Interviewer: The target is the putative lipoprotein LprB from Mycobacterium bovis: CSDSGDNKPGATIPSTPANAEGRHGPFFPQCGGVSDQTVTELTRVTGLVNTAKNSVGCQWLAGGGILGPHFSFSWYRGSPIGRERKTEELSRASVEDINIDGHSGFIAIGNEPSLGDSLCEVGIQFSDDFIEWSVSFSQKPFPPPCDIAKELTRQSIANSK

The starting binder is a nanobody: QGQLVESGGGLVQPGGSLRLSCADAGDTSIPYYIAWYRQAPGKERELVARIAWSGSILYADFVKGRFTISRDNAKSTLYLQMNSLKPEDTAMYYCARADFGGVKRTNDYWGQGTRVTVSA

Predicted complex (target, then binder):
Amino acid sequence: CSDSGDNKPGATIPSTPANAEGRHGPFFPQCGGVSDQTVTELTRVTGLVNTAKNSVGCQWLAGGGILGPHFSFSWYRGSPIGRERKTEELSRASVEDINIDGHSGFIAIGNEPSLGDSLCEVGIQFSDDFIEWSVSFSQKPFPPPCDIAKELTRQSIANSK
Amino acid sequence: QGQLVESGGGLVQPGGSLRLSCADAGDTSIPYYIAWYRQAPGKERELVARIAWSGSILYADFVKGRFTISRDNAKSTLYLQMNSLKPEDTAMYYCARADFGGVKRTNDYWGQGTRVTVSA
């Protein structure tokens, strides 16, 4: 067969072609491995409903409403985190670099004049994948959104395989 | 960006009916939810009913079959048919929309509201 005589154990496998999608990071369980109870405890919002729950994301809305508090986990496989970061820079009050448990990404803050810093989103890169937690509140009082987004992110990283 | 315009509010006696309308010029090629909320004086805004782009509908428990949400795609209009009205239904009624990218809420906005008064 190929090339170097086919008689040796474990014939050399041709190098895999460079894949435009590159390397994937770890596996994330549904909702990043975070339970509905944990989301309720961290956000202190009762009556959350999972309005979407699948292998690449989960969404919680208060009472199933559309404009109340909103929490989501997203897992983007083979998508550039830089595109998401640029979108955040166009729409959020601030976007900064962050490192969580050795993984680089961004933290973005949204501001509403009547609420202050009521939204925080954390995106973390894993090779050519990234995850994102989005935490937003619609009325005072609320716990600090970035503390919540970071903790949810830490838990998802710990739950990854 | 979308703009929502409500109409159809007014004064009605207990047991009466009203139909609220909400004109929605928003993009229908992306996933979205559209909903009616209400706010009584001194209370927080609360969901009345919502409809998803997919057609999925949710009603608040207090509705108990008295209200019906619907959408006329040809007119780009959301409706709330309110029957068997009670004094506790007195509130400002708002149309509201949220756009989504996957599971993340990317945009959200309200109309200016229409007042419903149910006189005891």

Where do they meet?

Designer: Structures and outcomes here are all computed predictions, with no lab measurement. Numbering is sequential along each chain, not by antibody convention.

The target's loop residues Ile66 and Leu67 nestle among binder side chains, including Tyr33, Ala35, Tyr37 and Trp110. From the binder's CDR3, Val103 lies on the target's strands, Lys104 forms salt bridges with its Glu84, Glu88, Glu121 and Glu132, and Arg105 hydrogen-bonds to its loop backbone.

Interviewer: The best design so far is our reference. Is binding preserved in the Y33I/G101R mutant?

Designer: Preserved and greatly improved, the prediction says. Binder Ile33 packs against target Ile66, as tyrosine does. Binder Gly101 has no steady partner, whereas Arg101 forms a salt bridge with target Glu84. That charge pair plausibly helps, though neither substitution is tested alone. This mutant becomes the reference.

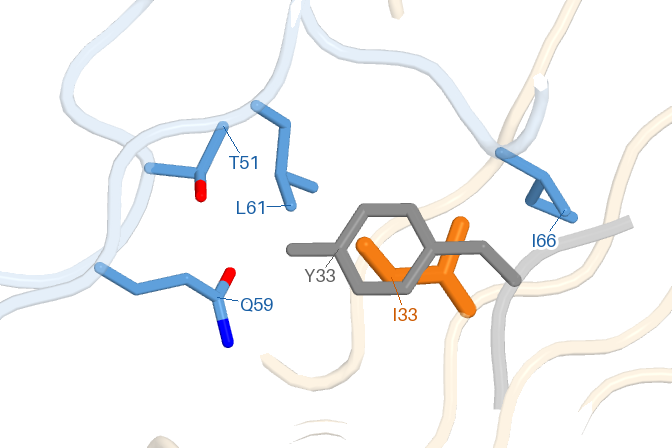
Y33I beside target Thr51, Gln59, Leu61 and Ile66, with the old side chain gray, the new one orange and target residues blue. These views use one predicted model apiece and draw its polar contacts as dashes; the text follows the consensus of the predictions, so the two can differ.

Interviewer: In which direction does A35L/R105H shift affinity?

Designer: Downward; predicted affinity drops sharply. In the reference, binder Ala35 grazes target Ile66, while binder Arg105 hydrogen-bonds to the Ile66 backbone and to target His70. Leucine may crowd the loop, and histidine lacks arginine's reach, but the mutant cannot be placed reliably, so these are guesses.

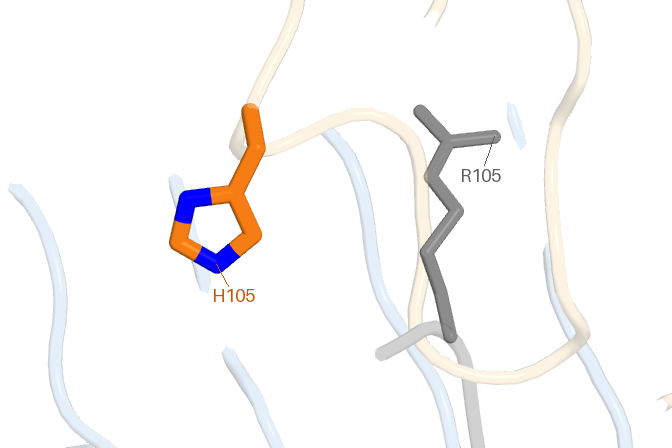
R105H, with the old binder laid onto the new pose.

Interviewer: Does W53F/R101G disrupt association with the target?

Designer: Yes, modelled association weakens. Binder Phe53 keeps tryptophan's packing against target Ala52 and Gln59. Binder Gly101, however, loses the salt bridge to target Glu84 and only brushes Tyr76, making it the likelier cause.

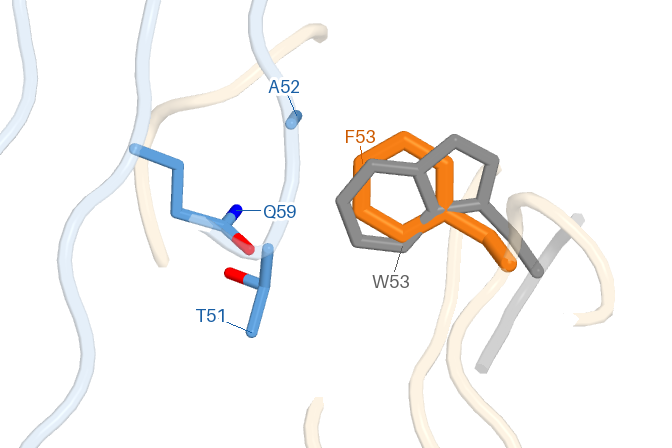
W53F beside target Thr51, Ala52 and Gln59.

Interviewer: Does binding rise after W53Y/R101K?

Designer: No, it is predicted to stay about flat. Binder Lys101 retains the bridge to target Glu84 and rests against Tyr76, while binder Tyr53 only skims target Ala52 and Gln59. Either positive side chain seems to serve at 101, and close packing at 53 looks dispensable. The reference stays.

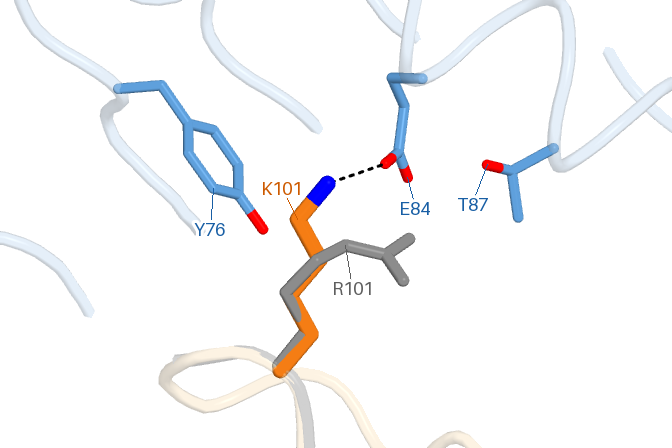
R101K beside target Tyr76, Glu84 and Thr87.

Interviewer: Does the K104N/R105Y mutant bind less or more avidly than the reference?

Designer: Less avidly, by prediction. Binder Asn104 replaces lysine's salt bridges with hydrogen bonds to target Glu121, Glu132 and Ser134. Binder Tyr105 still lies against target His70 and gains a backbone hydrogen bond to Arg92, but loses arginine's bonds to Ile66 and His70. Either loss could matter.

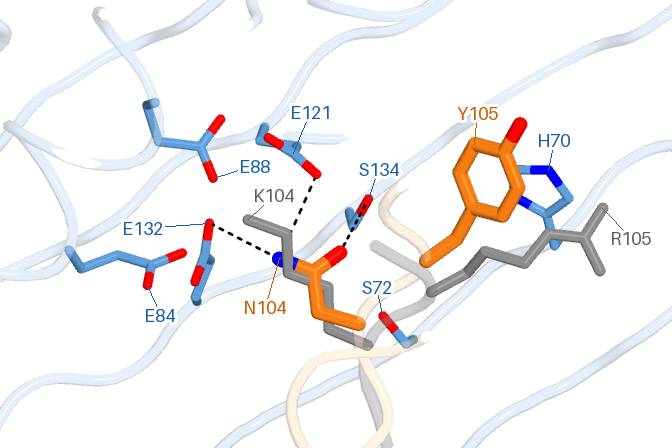
K104N/R105Y among target His70, Glu84, Glu88, Glu121, Glu132 and Ser134.

Interviewer: Is binding worse or better with I34E/L58R?

Designer: Worse, as modelled. Binder Ile34 has no steady target contact, and Glu34 scarcely reaches target Ile66. At binder position 58, a light touch on target Gly63 and Gly64 gives way to packing against Val49. These contacts don't explain the decline. Position 34 usually faces a nanobody's core, where a charge could unsettle the fold.

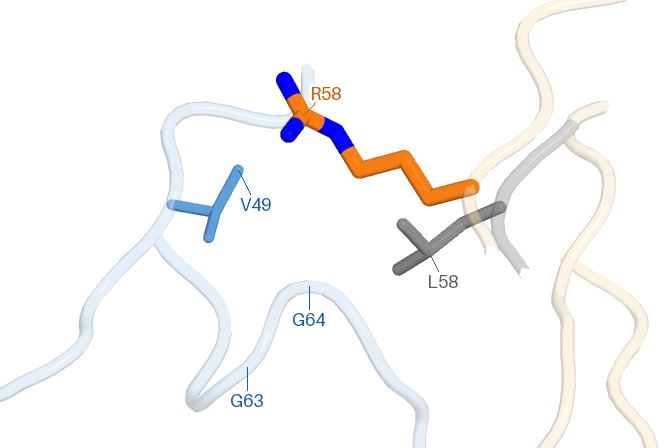
L58R beside target Val49, Gly63 and Gly64.

Interviewer: Is binding preserved in the K104Q/R105Y mutant?

Designer: Yes, essentially preserved in the prediction, so the reference stays. Binder Gln104 trades the salt bridges for hydrogen bonds to target Glu88, Glu121 and Glu132, while binder Tyr105 keeps only the packing against target His70.

This mutant differs from K104N/R105Y only at 104, so glutamine outperforms asparagine here. Its extra methylene may be what lets it reach target Glu88, suggesting that length and hydrogen bonding can stand in for charge.

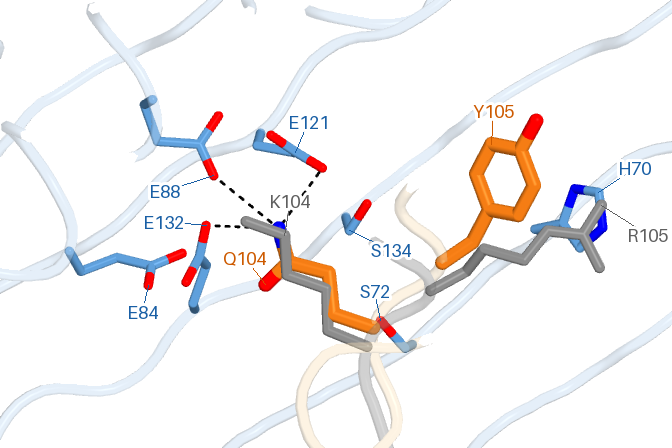
K104Q/R105Y among target His70, Glu84, Glu88, Glu121, Glu132 and Ser134.

Interviewer: Predict which way L58T/R105T shifts affinity.

Designer: Downward; a large drop is expected. Binder Thr105 still meets target His70 but loses the hydrogen bonds to it and to the Ile66 backbone. Binder Thr58 gives up only glancing contacts. I suspect threonine is too short at 105, though the pair doesn't isolate that.

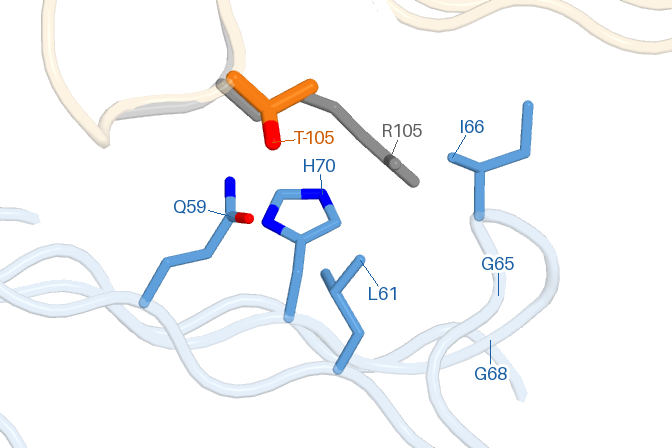
R105T beside target Gln59, Leu61, Ile66, Gly68 and His70.

Interviewer: Does L58N/R101E disrupt association?

Designer: Yes, computed association is weaker. Binder Asn58, like leucine, just grazes target Gly63. Binder Glu101 puts a negative charge beside target Glu84, where arginine makes a salt bridge. Repulsion is a reasonable inference, consistent with the mutants carrying lysine and glycine there.

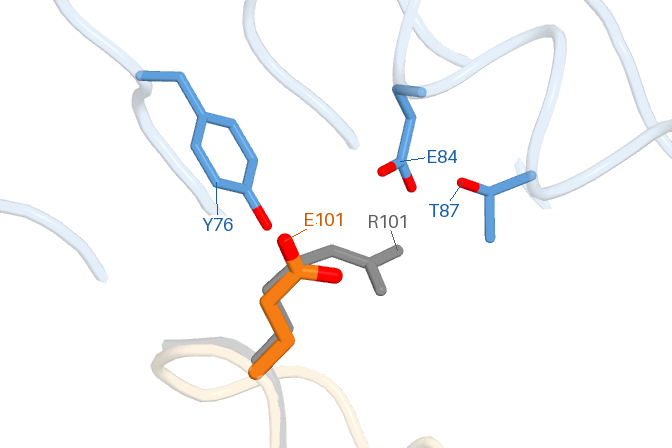
R101E beside target Tyr76, Glu84 and Thr87.

Interviewer: Does binding rise after F100Y/D108G?

Designer: Yes, predicted binding rises slightly, and this becomes the reference. Binder Phe100 packs against target Gln59, whereas Tyr100 lightly touches Gln59, Leu61, Ile66 and His70. Binder position 108 swaps a faint contact with target Ile66 for one with Leu67.

The pose also shifts. Target Leu67 leaves binder Tyr37 and Arg45 for Ala96 and Arg105, and the backbone of binder Val103 gains a hydrogen bond to target His70. The benefit may come from this resettling.

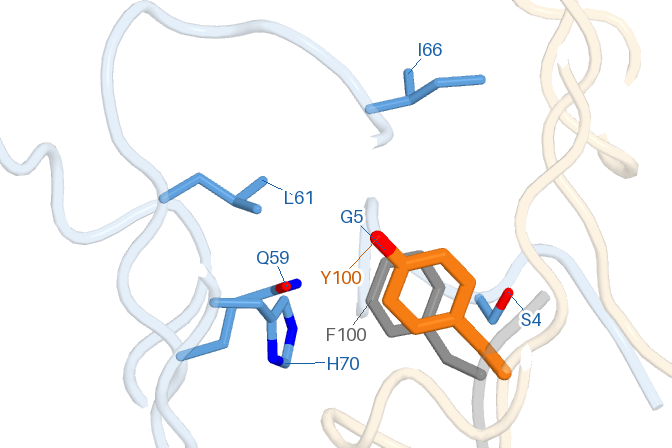
F100Y beside target Gln59, Leu61, Ile66 and His70.

Interviewer: Does the W53H/R105Q mutant bind less or more avidly than this reference?

Designer: Less avidly, the model indicates. In this pose, neither tryptophan nor histidine at binder position 53 has a steady partner. Binder Gln105 hydrogen-bonds to target His70 and the Ile66 backbone, but lacks arginine's bond to the Gly68 backbone and its packing against Leu67. A looser hold on that loop probably accounts for the decline.

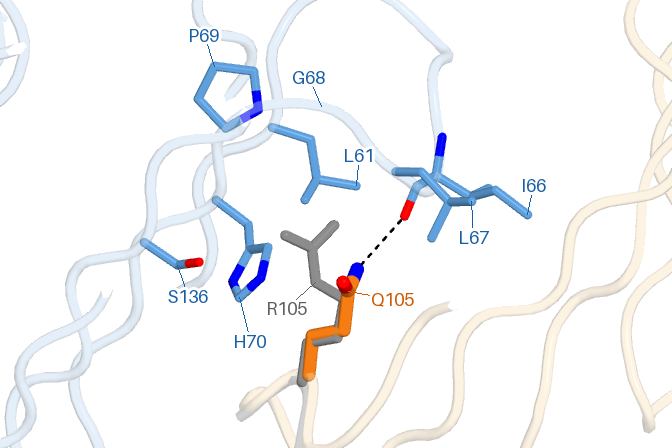
R105Q beside target Ile66, Leu67, Gly68, His70 and Ser136.

Interviewer: Is binding worse or better with W53H/V103Q?

Designer: Neither; it is predicted to be about unchanged, and the reference stays. Binder Gln103 keeps valine's packing against target Gly57 and Cys58, though not the Ser72 contact or the backbone bond to His70. Binder His53 again has no steady partner, and its apparent harmlessness points further to R105Q in the previous mutant.

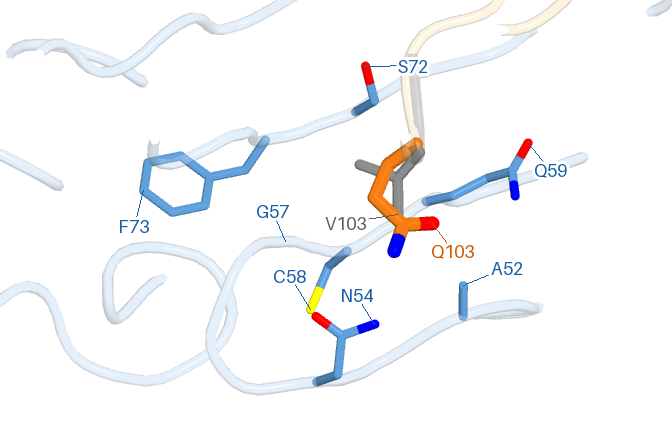
V103Q beside target Gly57, Cys58, Gln59 and Ser72.

Interviewer: Is binding preserved in the W53S/L58D mutant?

Designer: Preserved and slightly improved, as computed, making this the reference. Neither binder position holds a steady target contact before or after, so contacts don't explain the gain. Both substitutions replace hydrophobic CDR2 side chains with polar ones.

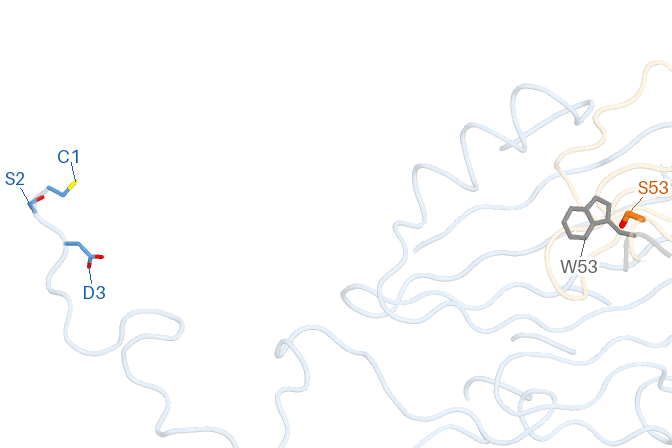
W53S with target Cys1, Ser2 and Asp3.

Interviewer: In which direction does R50V/V103L shift affinity?

Designer: Neither direction; predicted affinity is about the same. Binder Val50 loses arginine's faint touch on target Ile66. Binder Leu103 still covers target Gly57 and Cys58 but leaves Ser72, and its backbone bonds to Gln59 instead of His70. Binder Arg101 adds a salt bridge to target Glu88, while binder Ala35 and Ala98 lose their packing against target Ile66. Gains and losses may cancel, and the reference stays.

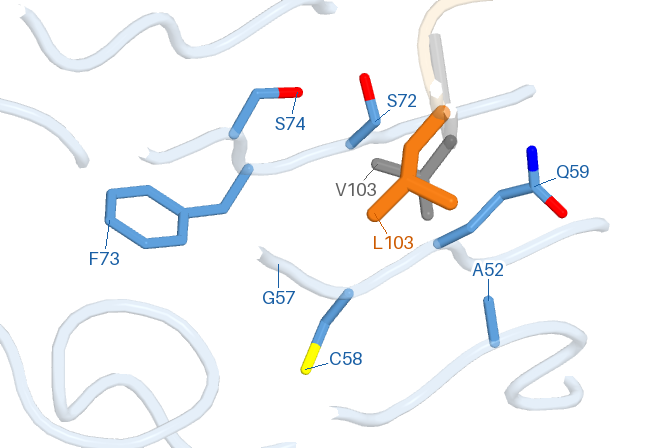
V103L beside target Gly57, Cys58, Gln59 and Ser72.

Interviewer: Which design is best overall?

Designer: The one carrying Y33I/W53S/L58D/F100Y/G101R/D108G: QGQLVESGGGLVQPGGSLRLSCADAGDTSIPYIIAWYRQAPGKERELVARIASSGSIDYADFVKGRFTISRDNAKSTLYLQMNSLKPEDTAMYYCARADYRGVKRTNGYWGQGTRVTVSA

It is predicted to bind far better than the start, and its interface is modelled with confidence.

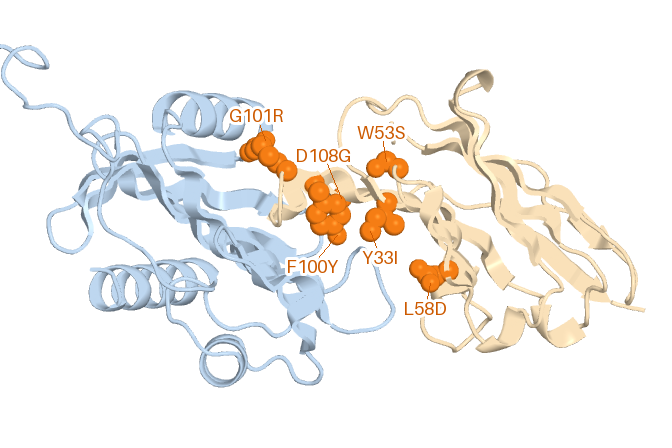
The whole final complex, with the target pale blue, the binder pale orange and side chains that differ from the start as orange spheres.

Interviewer: What does this target want from a binder?

Designer: The predictions favor a hydrophobic cradle for target Ile66 and Leu67, built from binder Ile33, Ala35, Ala96, Ala98 and Trp110, with Tyr37 hydrogen-bonding to the loop backbone.

In the binder's CDR3, they favor arginine or lysine at 101, facing target Glu84, and a long hydrogen-bond donor at 104, among the target's glutamates. Lysine serves there, as does glutamine when paired with Tyr105. Otherwise, arginine is favored at 105, where it reaches the target's loop backbone. Position 103 covers target Gly57 and Cys58 and accepts valine, leucine or glutamine, while binder positions 53 and 58 can be small and polar.

They argue against glycine or glutamate at 101, asparagine at 104, and histidine, threonine or glutamine at 105, and possibly against charge at 34 or bulk at 35. Because the substitutions come in pairs, most of these single-position preferences remain inferences.